# Residue replacements in a nanobody against a DUF2087 protein

The target is a DUF2087 domain-containing protein from *Rhodoplanes roseus*.

Target sequence: MKVERLARYFDAGGRLVRWPGKHSDRLSCLWVLWSRLPARAVMSEPAVNEALKAAHLFGDHVLLRRELVDLGLLARTPDGREYRRVEQPPPAEARALIRHLAVRAG

Starting nanobody, numbered sequentially along the chain: QVQLQESGGGLVQAGGSLRLSCAASGSISSGFAMGWYRQAPGKQRELVAVIYSGKIIYADSVKGRFTISRDNAKNTVYLQMDSLRPEDTAVYYCNAFNPLRPGGSYWGQGTQVTVSS

Folding the sequences together gives this model.
């Protein structure tokens, strides 16, 4: 099933193990990272960086932060001092992946 | 689940000090980031300080005045607030989140801090 294939991008501890090659896979994985950030809260860039560093294994939190902003999952101020999670429902595929990983972590 | 209870808020004059406490109950582990956010009327809830994996991050506006600490044995996080200013007036919320789990954060009910001039 597609959700099980996507879940293989995350290790048993929940960390994204590699950056997917396929754009749709990237989007689903980014929604997983989005789901873990504090809702309705303004974070500093260092706080976002530490959350992303904890959540992946390939050493490129800047890529992940930029992708989250570019795809509209994070909003930031022009000076980069404030970040917030954009509150919107994830697409069905991303919701299924989020749910699957939560059950797996159990 | 995780439940958070803040205490220690109150009214204080500018230049004064307060110490906030947040007790966590339930299944909390070293994998949780714990910290404090604050919300002034008409504003968004904003980061004040967070501890995660031995690293501490402060908002620029509070560096040098506020100190966050954590007692893992009691699952409690503290915010020592010194040299308080009227602009520190807000409801202060304790937060716990796990960057590895979805649905990812827990919030307390908040404690009011009011700093009079």
């Amino acid at each position: 099933m597609k959700v099980e294939r996507l879940a293989r991008y995350f290790d048993a501890g929940g960390r994204l193990v590699r950056w997917p090659g396929k754009h749709s896979d990237r989007l689903s994985c980014l929604w997983v990272l989005w789901s873990r950030l504090p809702a309705r809260a303004v974070m500093s860039e260092p706080a976002v960086n530490e959350a992303l560093k904890a959540a992946h294994l390939f050493g490129d939190h800047v890529l992940l932060r930029r992708e989250l902003v570019d795809l509209g999952l994070l909003a930031r101020t022009p000076d980069g001092r404030e970040y917030r999670r954009v509150e919107q429902p994830p697409p069905a595929e991303a919701r299924a992946l989020i749910r699957h990983l939560a059950v797996r972590a159990g | 689940q995780v439940q958070l209870q803040e205490s220690g808020g109150g009214l204080v004059q500018a230049g004064g000090s307060l110490r906030l406490s947040c007790a966590a109950s339930g299944s909390i582990s070293s994998g949780f980031a714990m910290g404090w956010y604050r919300q002034a009327p008409g504003k968004q809830r904003e980061l004040v300080a967070v501890i995660y994996s031995g690293k501490i991050i402060y908002a620029d506006s509070v560096k040098g005045r506020f100190t966050i600490s954590r007692d893992n044995a009691k699952n409690t996080v503290y915010l020592q607030m010194d040299s308080l200013r009227p602009e520190d007036t807000a409801v202060y919320y304790c937060n716990a989140f796990n960057p590895l789990r979805p649905g990812g954060s827990y919030w307390g009910q908040g404690t009011q801090v009011t700093v009079s001039s």

All structures and binding effects described here are computed predictions, and none of the nanobodies has been made or assayed.

## 1. N98G and S105V

The first step makes the replacements N98G and S105V in the binder's CDR3 loop, where N98 grazes target R36 and S105 rests against target P38. The pair is predicted to impair binding severely, and the starting design remains the running best. No reliable bound arrangement emerges. Glycine may loosen the loop, or branched valine may fit poorly, but their effects cannot be separated.

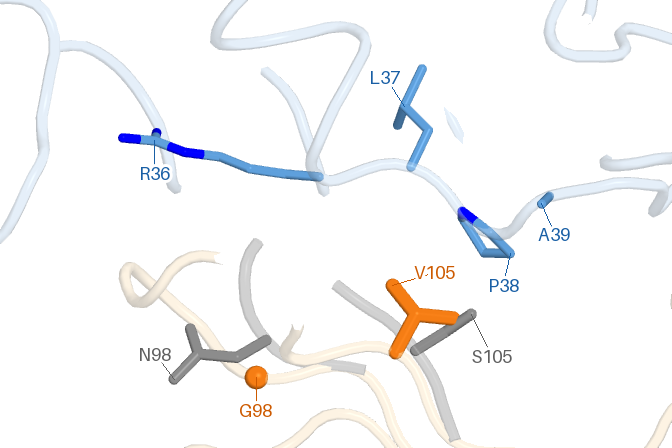
S105V and N98G, overlaid on the earlier pose near target R36, L37, P38 and A39, with old side chains gray, new ones orange and target residues blue. Dashes in these pictures mark polar contacts in a single prediction; the text goes by what most predictions agree on, which may be fewer bonds.

## 2. P102L

P102L changes a CDR3 proline that lies against target I98 and A102. The modelled interaction gets much weaker. Leucine keeps those contacts, but binder G103 loses its backbone hydrogen bond with target S35. The bulkier side chain probably displaces this part of the loop.

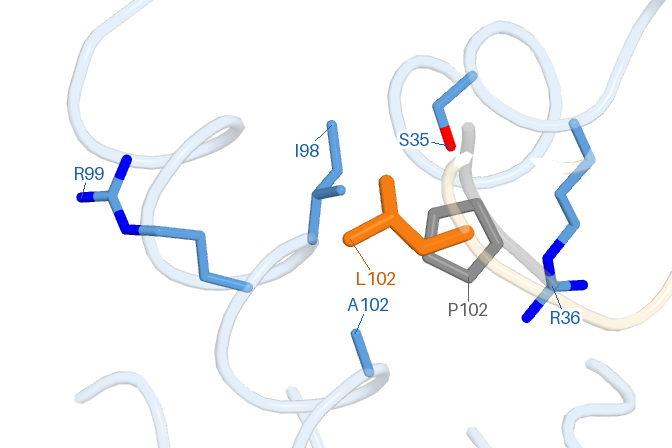
P102L beside target S35, R36, I98, R99 and A102.

## 3. N98F and P99I

N98F and P99I alter neighbouring CDR3 positions. Binder N98 brushes target R36, while P99 hydrogen-bonds to R36 through its backbone and sits against target A51 and A54. This variant is expected to be a far weaker binder. Its placement is uncertain, and either crowding by phenylalanine or loss of the proline's shape could be responsible.

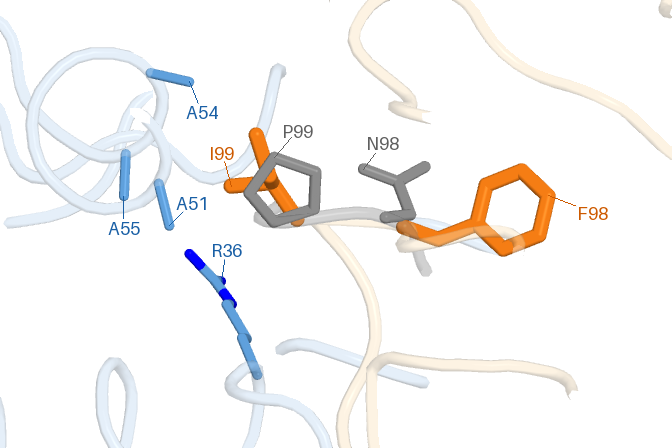
P99I and N98F with target R36, A51, A54 and A55.

## 4. K55T and R101D

This step combines K55T in CDR2 with R101D in CDR3. Binder K55 forms a salt bridge with target E50, close to the like charge of target K53, and R101 touches target A105. Binding is predicted to be greatly impaired, and no dependable complex is obtained. Both replacements remove positive charge, and threonine cannot form the salt bridge, which may account for part of the loss.

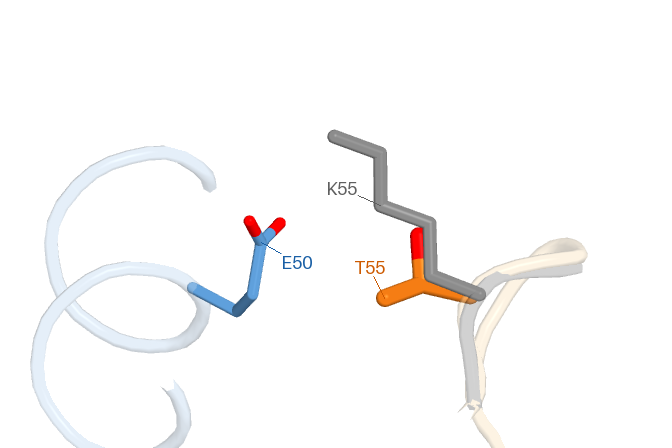
K55T, superimposed on the earlier pose beside target E50.

## 5. N95D and L100I

N95D and L100I both fall in CDR3, where N95 only skims target P38 and L100 contacts target R15 and A55. Together they make the modelled interaction far weaker, with no trustworthy pose. A new charge at the loop's base and altered branching near its tip are both possible causes.

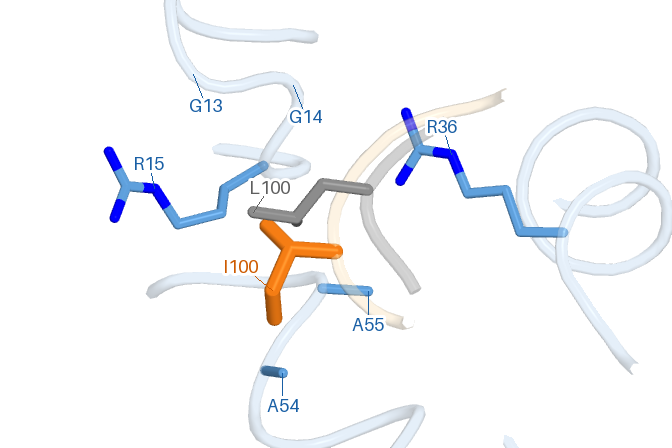
L100I, placed on the earlier pose near target R15, R36, A54 and A55.

## 6. I57V and S105E

I57V shortens a CDR2 side chain that covers target P46, A47 and E50, while S105E replaces the serine next to target P38. The result is expected to be a much weaker binder.

Binder E105 keeps the P38 contact and hydrogen-bonds to the backbone of target A39, but V57 reaches only P46 and A47. The binder also loses its K55 salt bridge to target E50, its F97 contact with target A51 and its P99 hydrogen bond to target R36. The new bond apparently cannot offset this wider disturbance.

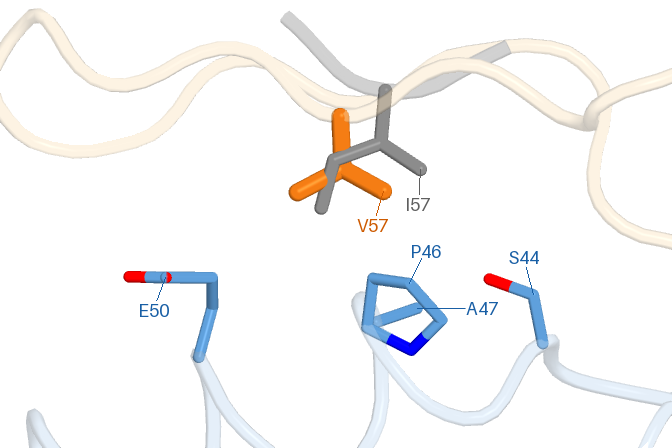
I57V with target S44, P46, A47 and E50.

## 7. N95D

N95D now appears alone, changing the asparagine at the fringe of target P38. It is predicted to impair binding sharply, and the nanobody cannot be placed with confidence. This replacement could therefore explain step 5 without any harm from L100I. Since N95 hardly meets the target, the added charge may instead unsettle the base of CDR3.

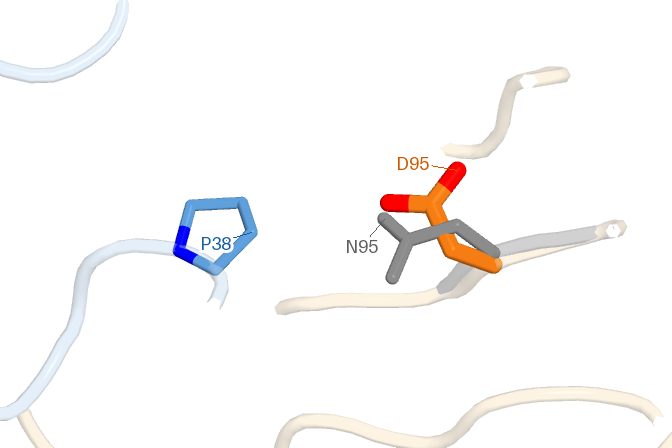
N95D, overlaid on the earlier pose beside target P38.

## 8. P99G and R101S

P99G removes the proline that contacts target R36, A51 and A54, and R101S shortens the arginine lying against target A105. The modelled interaction becomes much weaker, leaving no well-defined complex. Smaller side chains and a more flexible backbone plausibly cost the loop both contact surface and order.

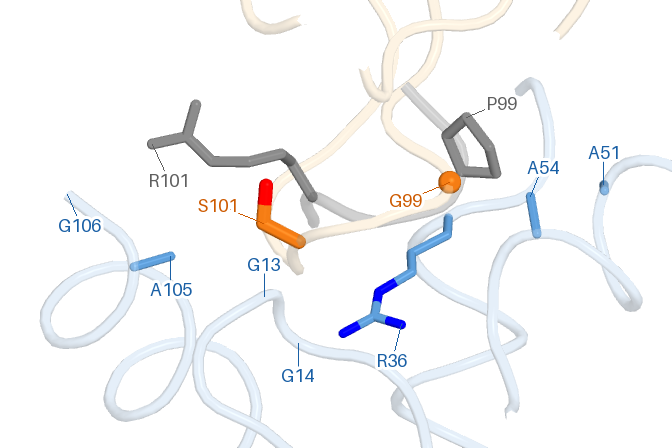
P99G and R101S with target R36, A51, A54 and A105.

## 9. N98D and P102D

N98D and P102D put aspartates into CDR3, where N98 lightly touches target R36 and P102 meets target I98 and A102. A far weaker binder is expected. No convincing pose is found, so nothing supports a salt bridge to R36. Charge beside the nonpolar target I98 may be costly, although neither replacement is isolated.

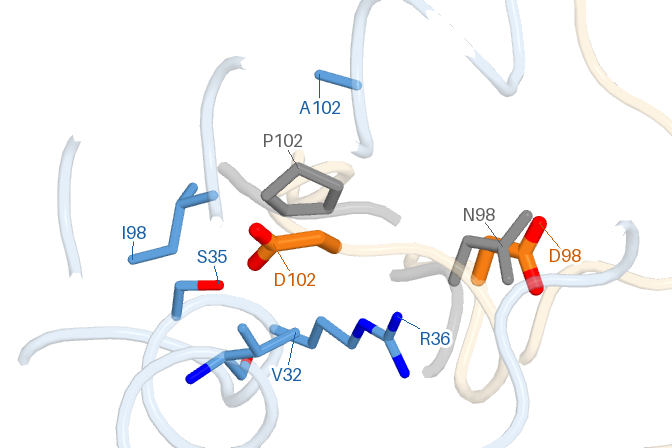
P102D and N98D, laid over the earlier pose near target S35, R36, I98 and A102.

## 10. N95Y and S105Y

N95Y and S105Y introduce tyrosines near target P38, which binder S105 contacts and N95 just reaches. They are predicted to impair binding greatly. The bound geometry is unresolved, but one or both rings may be too large for the available space.

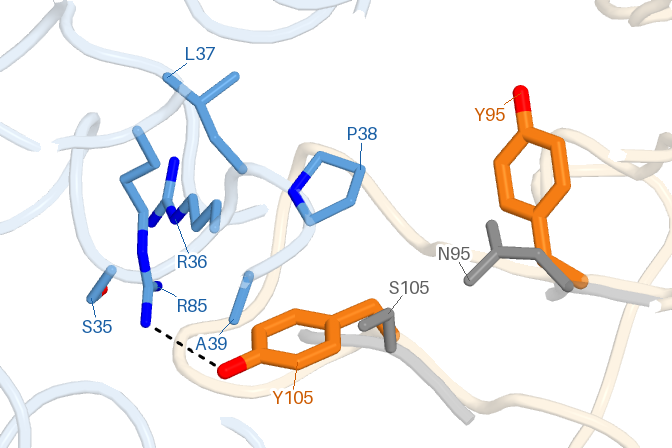
S105Y and N95Y with target R36, L37, P38, A39 and R85.

## 11. R101T and P102M

R101T replaces the arginine beside target A105, and P102M the proline against target I98 and A102. The modelled interaction weakens greatly, so the starting design is still the running best. There is no reliable pose to interpret, though methionine may share the problem of bulk suggested for leucine in step 2.

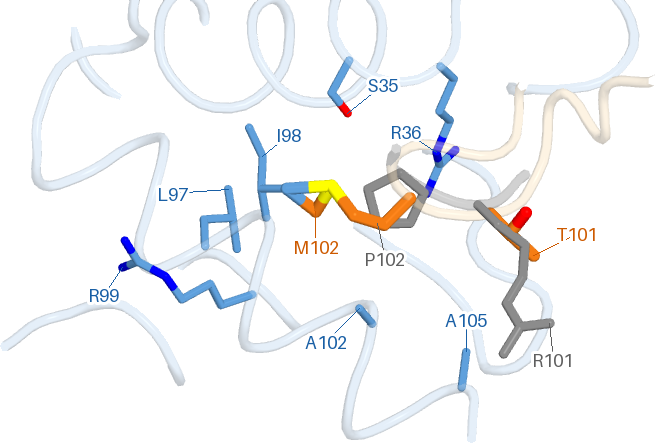
P102M and R101T with target S35, R36, I98, A102 and A105.

## 12. Y52L

Y52L exchanges a CDR2 tyrosine, which leans on target A54, for leucine. This replacement is predicted to improve binding greatly and enters the running best. Binder L52 contacts target E50 and A51, about a turn earlier on the same helix. A compact aliphatic group probably fits the alanine methyl and the glutamate's carbon chain better than the long aromatic side chain does.

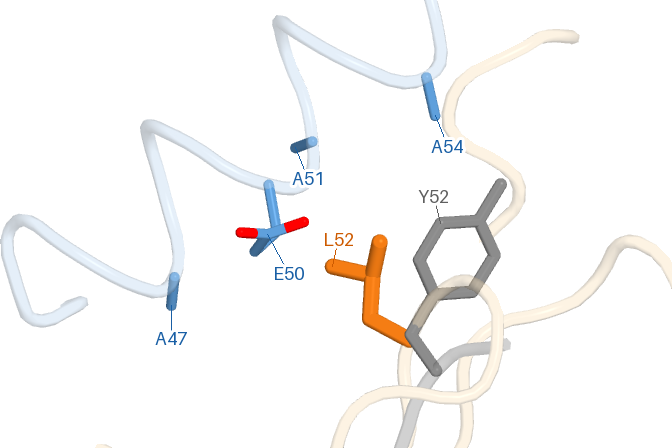
Y52L beside target A47, E50, A51 and A54.

## 13. S105N

S105N is made on the Y52L design, in which the serine only brushes target L37, P38 and A39. Predicted binding is essentially unchanged, and the replacement is not kept. Binder N105 rests on P38 and hydrogen-bonds to the L37 backbone, while binder G103 loses its backbone bond with target S35. The gain and loss may roughly cancel.

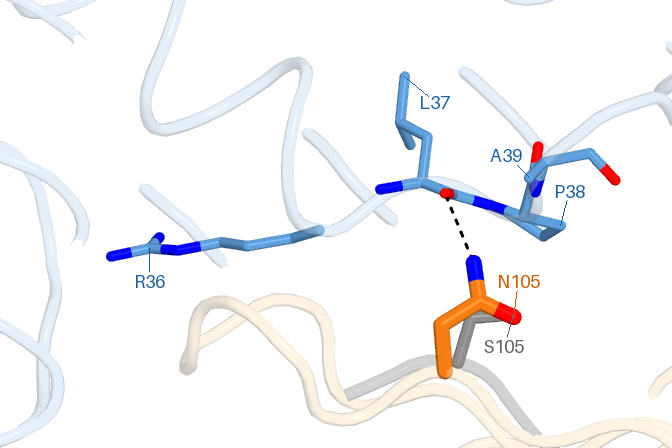
S105N with target R36, L37, P38 and A39.

## 14. A33M and P102A

A33M lengthens a CDR1 residue with no consistent target contact, and P102A trims the proline touching target I98. The variant is expected to be a stronger binder, and both replacements join Y52L in the running best.

Binder M33 reaches target A47, while the new alanine lightly meets target S35, R36 and I98. Binder Y37 and L47 gain contact with target M43, and F97 with target L37, although L52 leaves target A51. Methionine may fill a gap while alanine lets the loop settle, but neither can be credited alone.

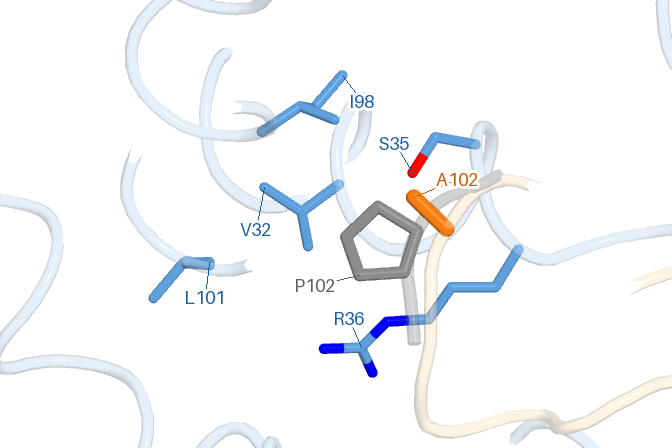
P102A among target V32, S35, R36, I98 and L101.

## 15. P99F and G103N

P99F replaces the proline contacting target R36, A51 and A54, and G103N adds a side chain where the binder backbone bonds to target S35. The modelled interaction gets far weaker. Binder N103 retains that bond, and F99 meets target M43 and A51. However, binder Y37, F97 and S105 lose contact with target M43, A51 and P38, respectively, suggesting that the new ring may displace its neighbours.

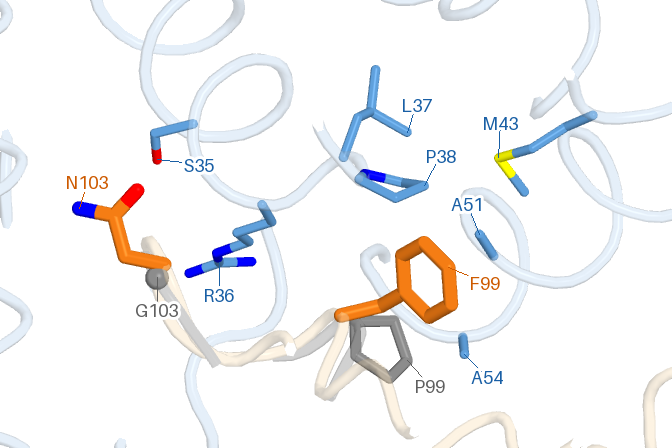
P99F and G103N with target S35, R36, P38, M43, A51 and A54.

## 16. V50I

V50I enlarges a CDR2 valine in marginal contact with target A47. It is predicted to impair binding and is set aside. Isoleucine still only grazes A47, while binder M33 shifts from that residue to target E50 and A51, and binder Y37 and L47 lose target M43. The added carbon seems to disturb the surrounding fit without contributing a useful contact.

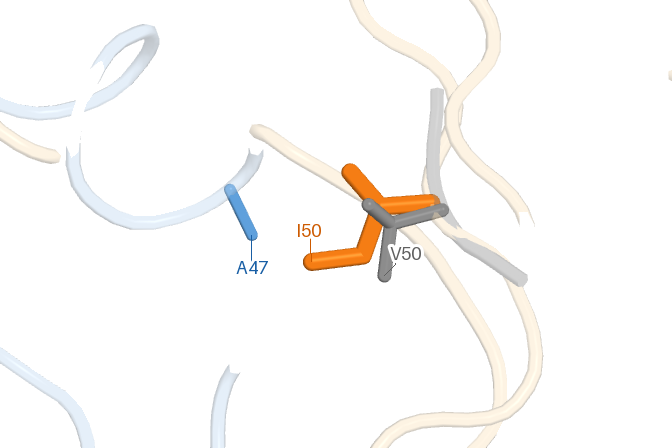
V50I beside target A47.

## 17. I57H

I57H substitutes histidine for the isoleucine spanning target P46, A47 and E50. This design is expected to be a much weaker binder. Histidine retains only P46, and the contacts of binder M33, Y37 and L47 change as in step 16. A flat, polar ring probably matches the nonpolar start of this target helix less well than isoleucine.

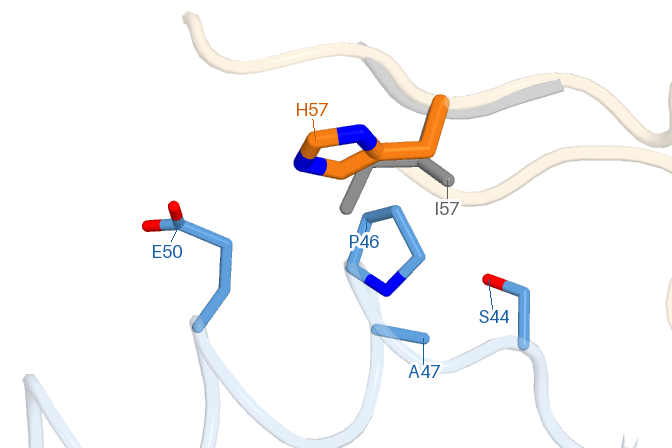
I57H with target S44, P46, A47 and E50.

## 18. I57F and P99W

I57F places an aromatic ring at the position facing target P46, A47 and E50, and P99W places another where proline meets target R36, A51 and A54. The combination is predicted to impair binding severely, and no credible complex results. Excess bulk at either site is a plausible cause.

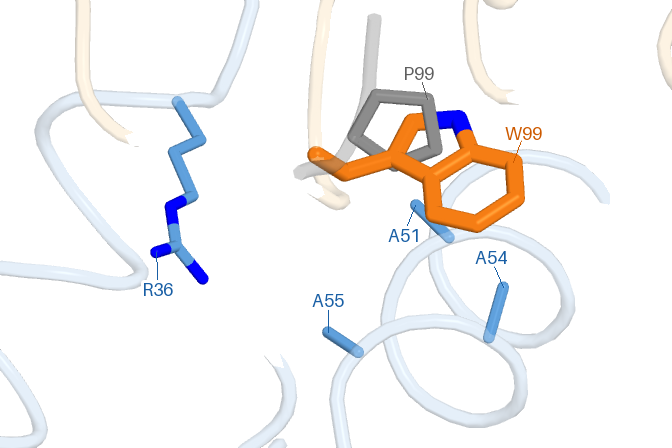
P99W with target R36, A51, A54 and A55.

## 19. F97H and S105N

F97H changes a CDR3 phenylalanine lying against target L37, P38, M43 and A51, and S105N again replaces the serine on P38. The modelled interaction gets stronger, and both replacements are carried forward.

Binder H97 and N105 each hydrogen-bond to the backbone of target R36, and N105 stays against P38. Binder M33 gains target E50 and A51, whereas Y37 loses target M43, I57 loses target E50, and P99 gives up its bond to R36. The new hydrogen bonds may outweigh these losses. S105N alone made little difference in an earlier design, so the benefit could come from histidine, from the pairing or from the changed surroundings.

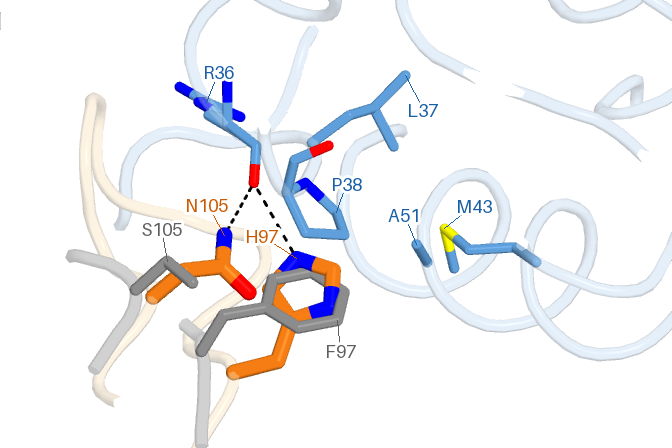
F97H and S105N with target R36, L37, P38, M43 and A51.

## The resulting design and the target's preferences

The best design overall carries A33M, Y52L, F97H, P102A and S105N. Its interface is modelled with confidence, and it is expected to be a far stronger binder than the starting nanobody.

Final sequence: QVQLQESGGGLVQAGGSLRLSCAASGSISSGFMMGWYRQAPGKQRELVAVILSGKIIYADSVKGRFTISRDNAKNTVYLQMDSLRPEDTAVYYCNAHNPLRAGGNYWGQGTQVTVSS

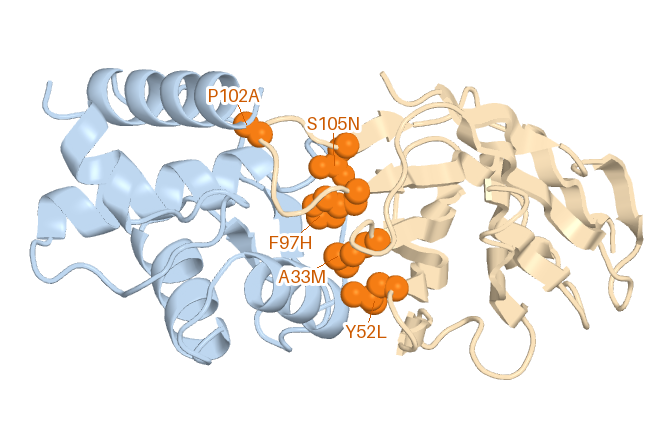
The whole final complex, with the target pale blue, the binder pale orange and the side chains that differ from the start as orange spheres.

Along the target helix from P46 to A55, the predictions favor nonpolar, non-aromatic side chains, supplied by binder M33, L52, I57, P99 and L100. Leucine at 52 has the clearest individual support, and isoleucine at 57 is strongly preferred to histidine. Binder K55 adds a positive charge opposite target E50.

Along target S35 to P38, they favor hydrogen bonds to the backbone, made by the polar side chains of binder H97 and N105 and the main chain of G103, with a small residue at binder position 102. The framework completes the modelled interface: binder R45 and L47 pair through their backbones with target V42, Y37 and W107 lie against target A41, and D60 forms a salt bridge with target R81. These framework positions are never varied, so their preferences remain untested.

The predictions disfavor aspartate at binder position 95 and extra bulk at 50 or 102, even though N95 and V50 scarcely touch the target. Every variant that replaces P99 or N98 is also predicted to bind much more weakly. Each of those carries a second replacement, so retaining both residues is a cautious choice rather than a demonstrated requirement.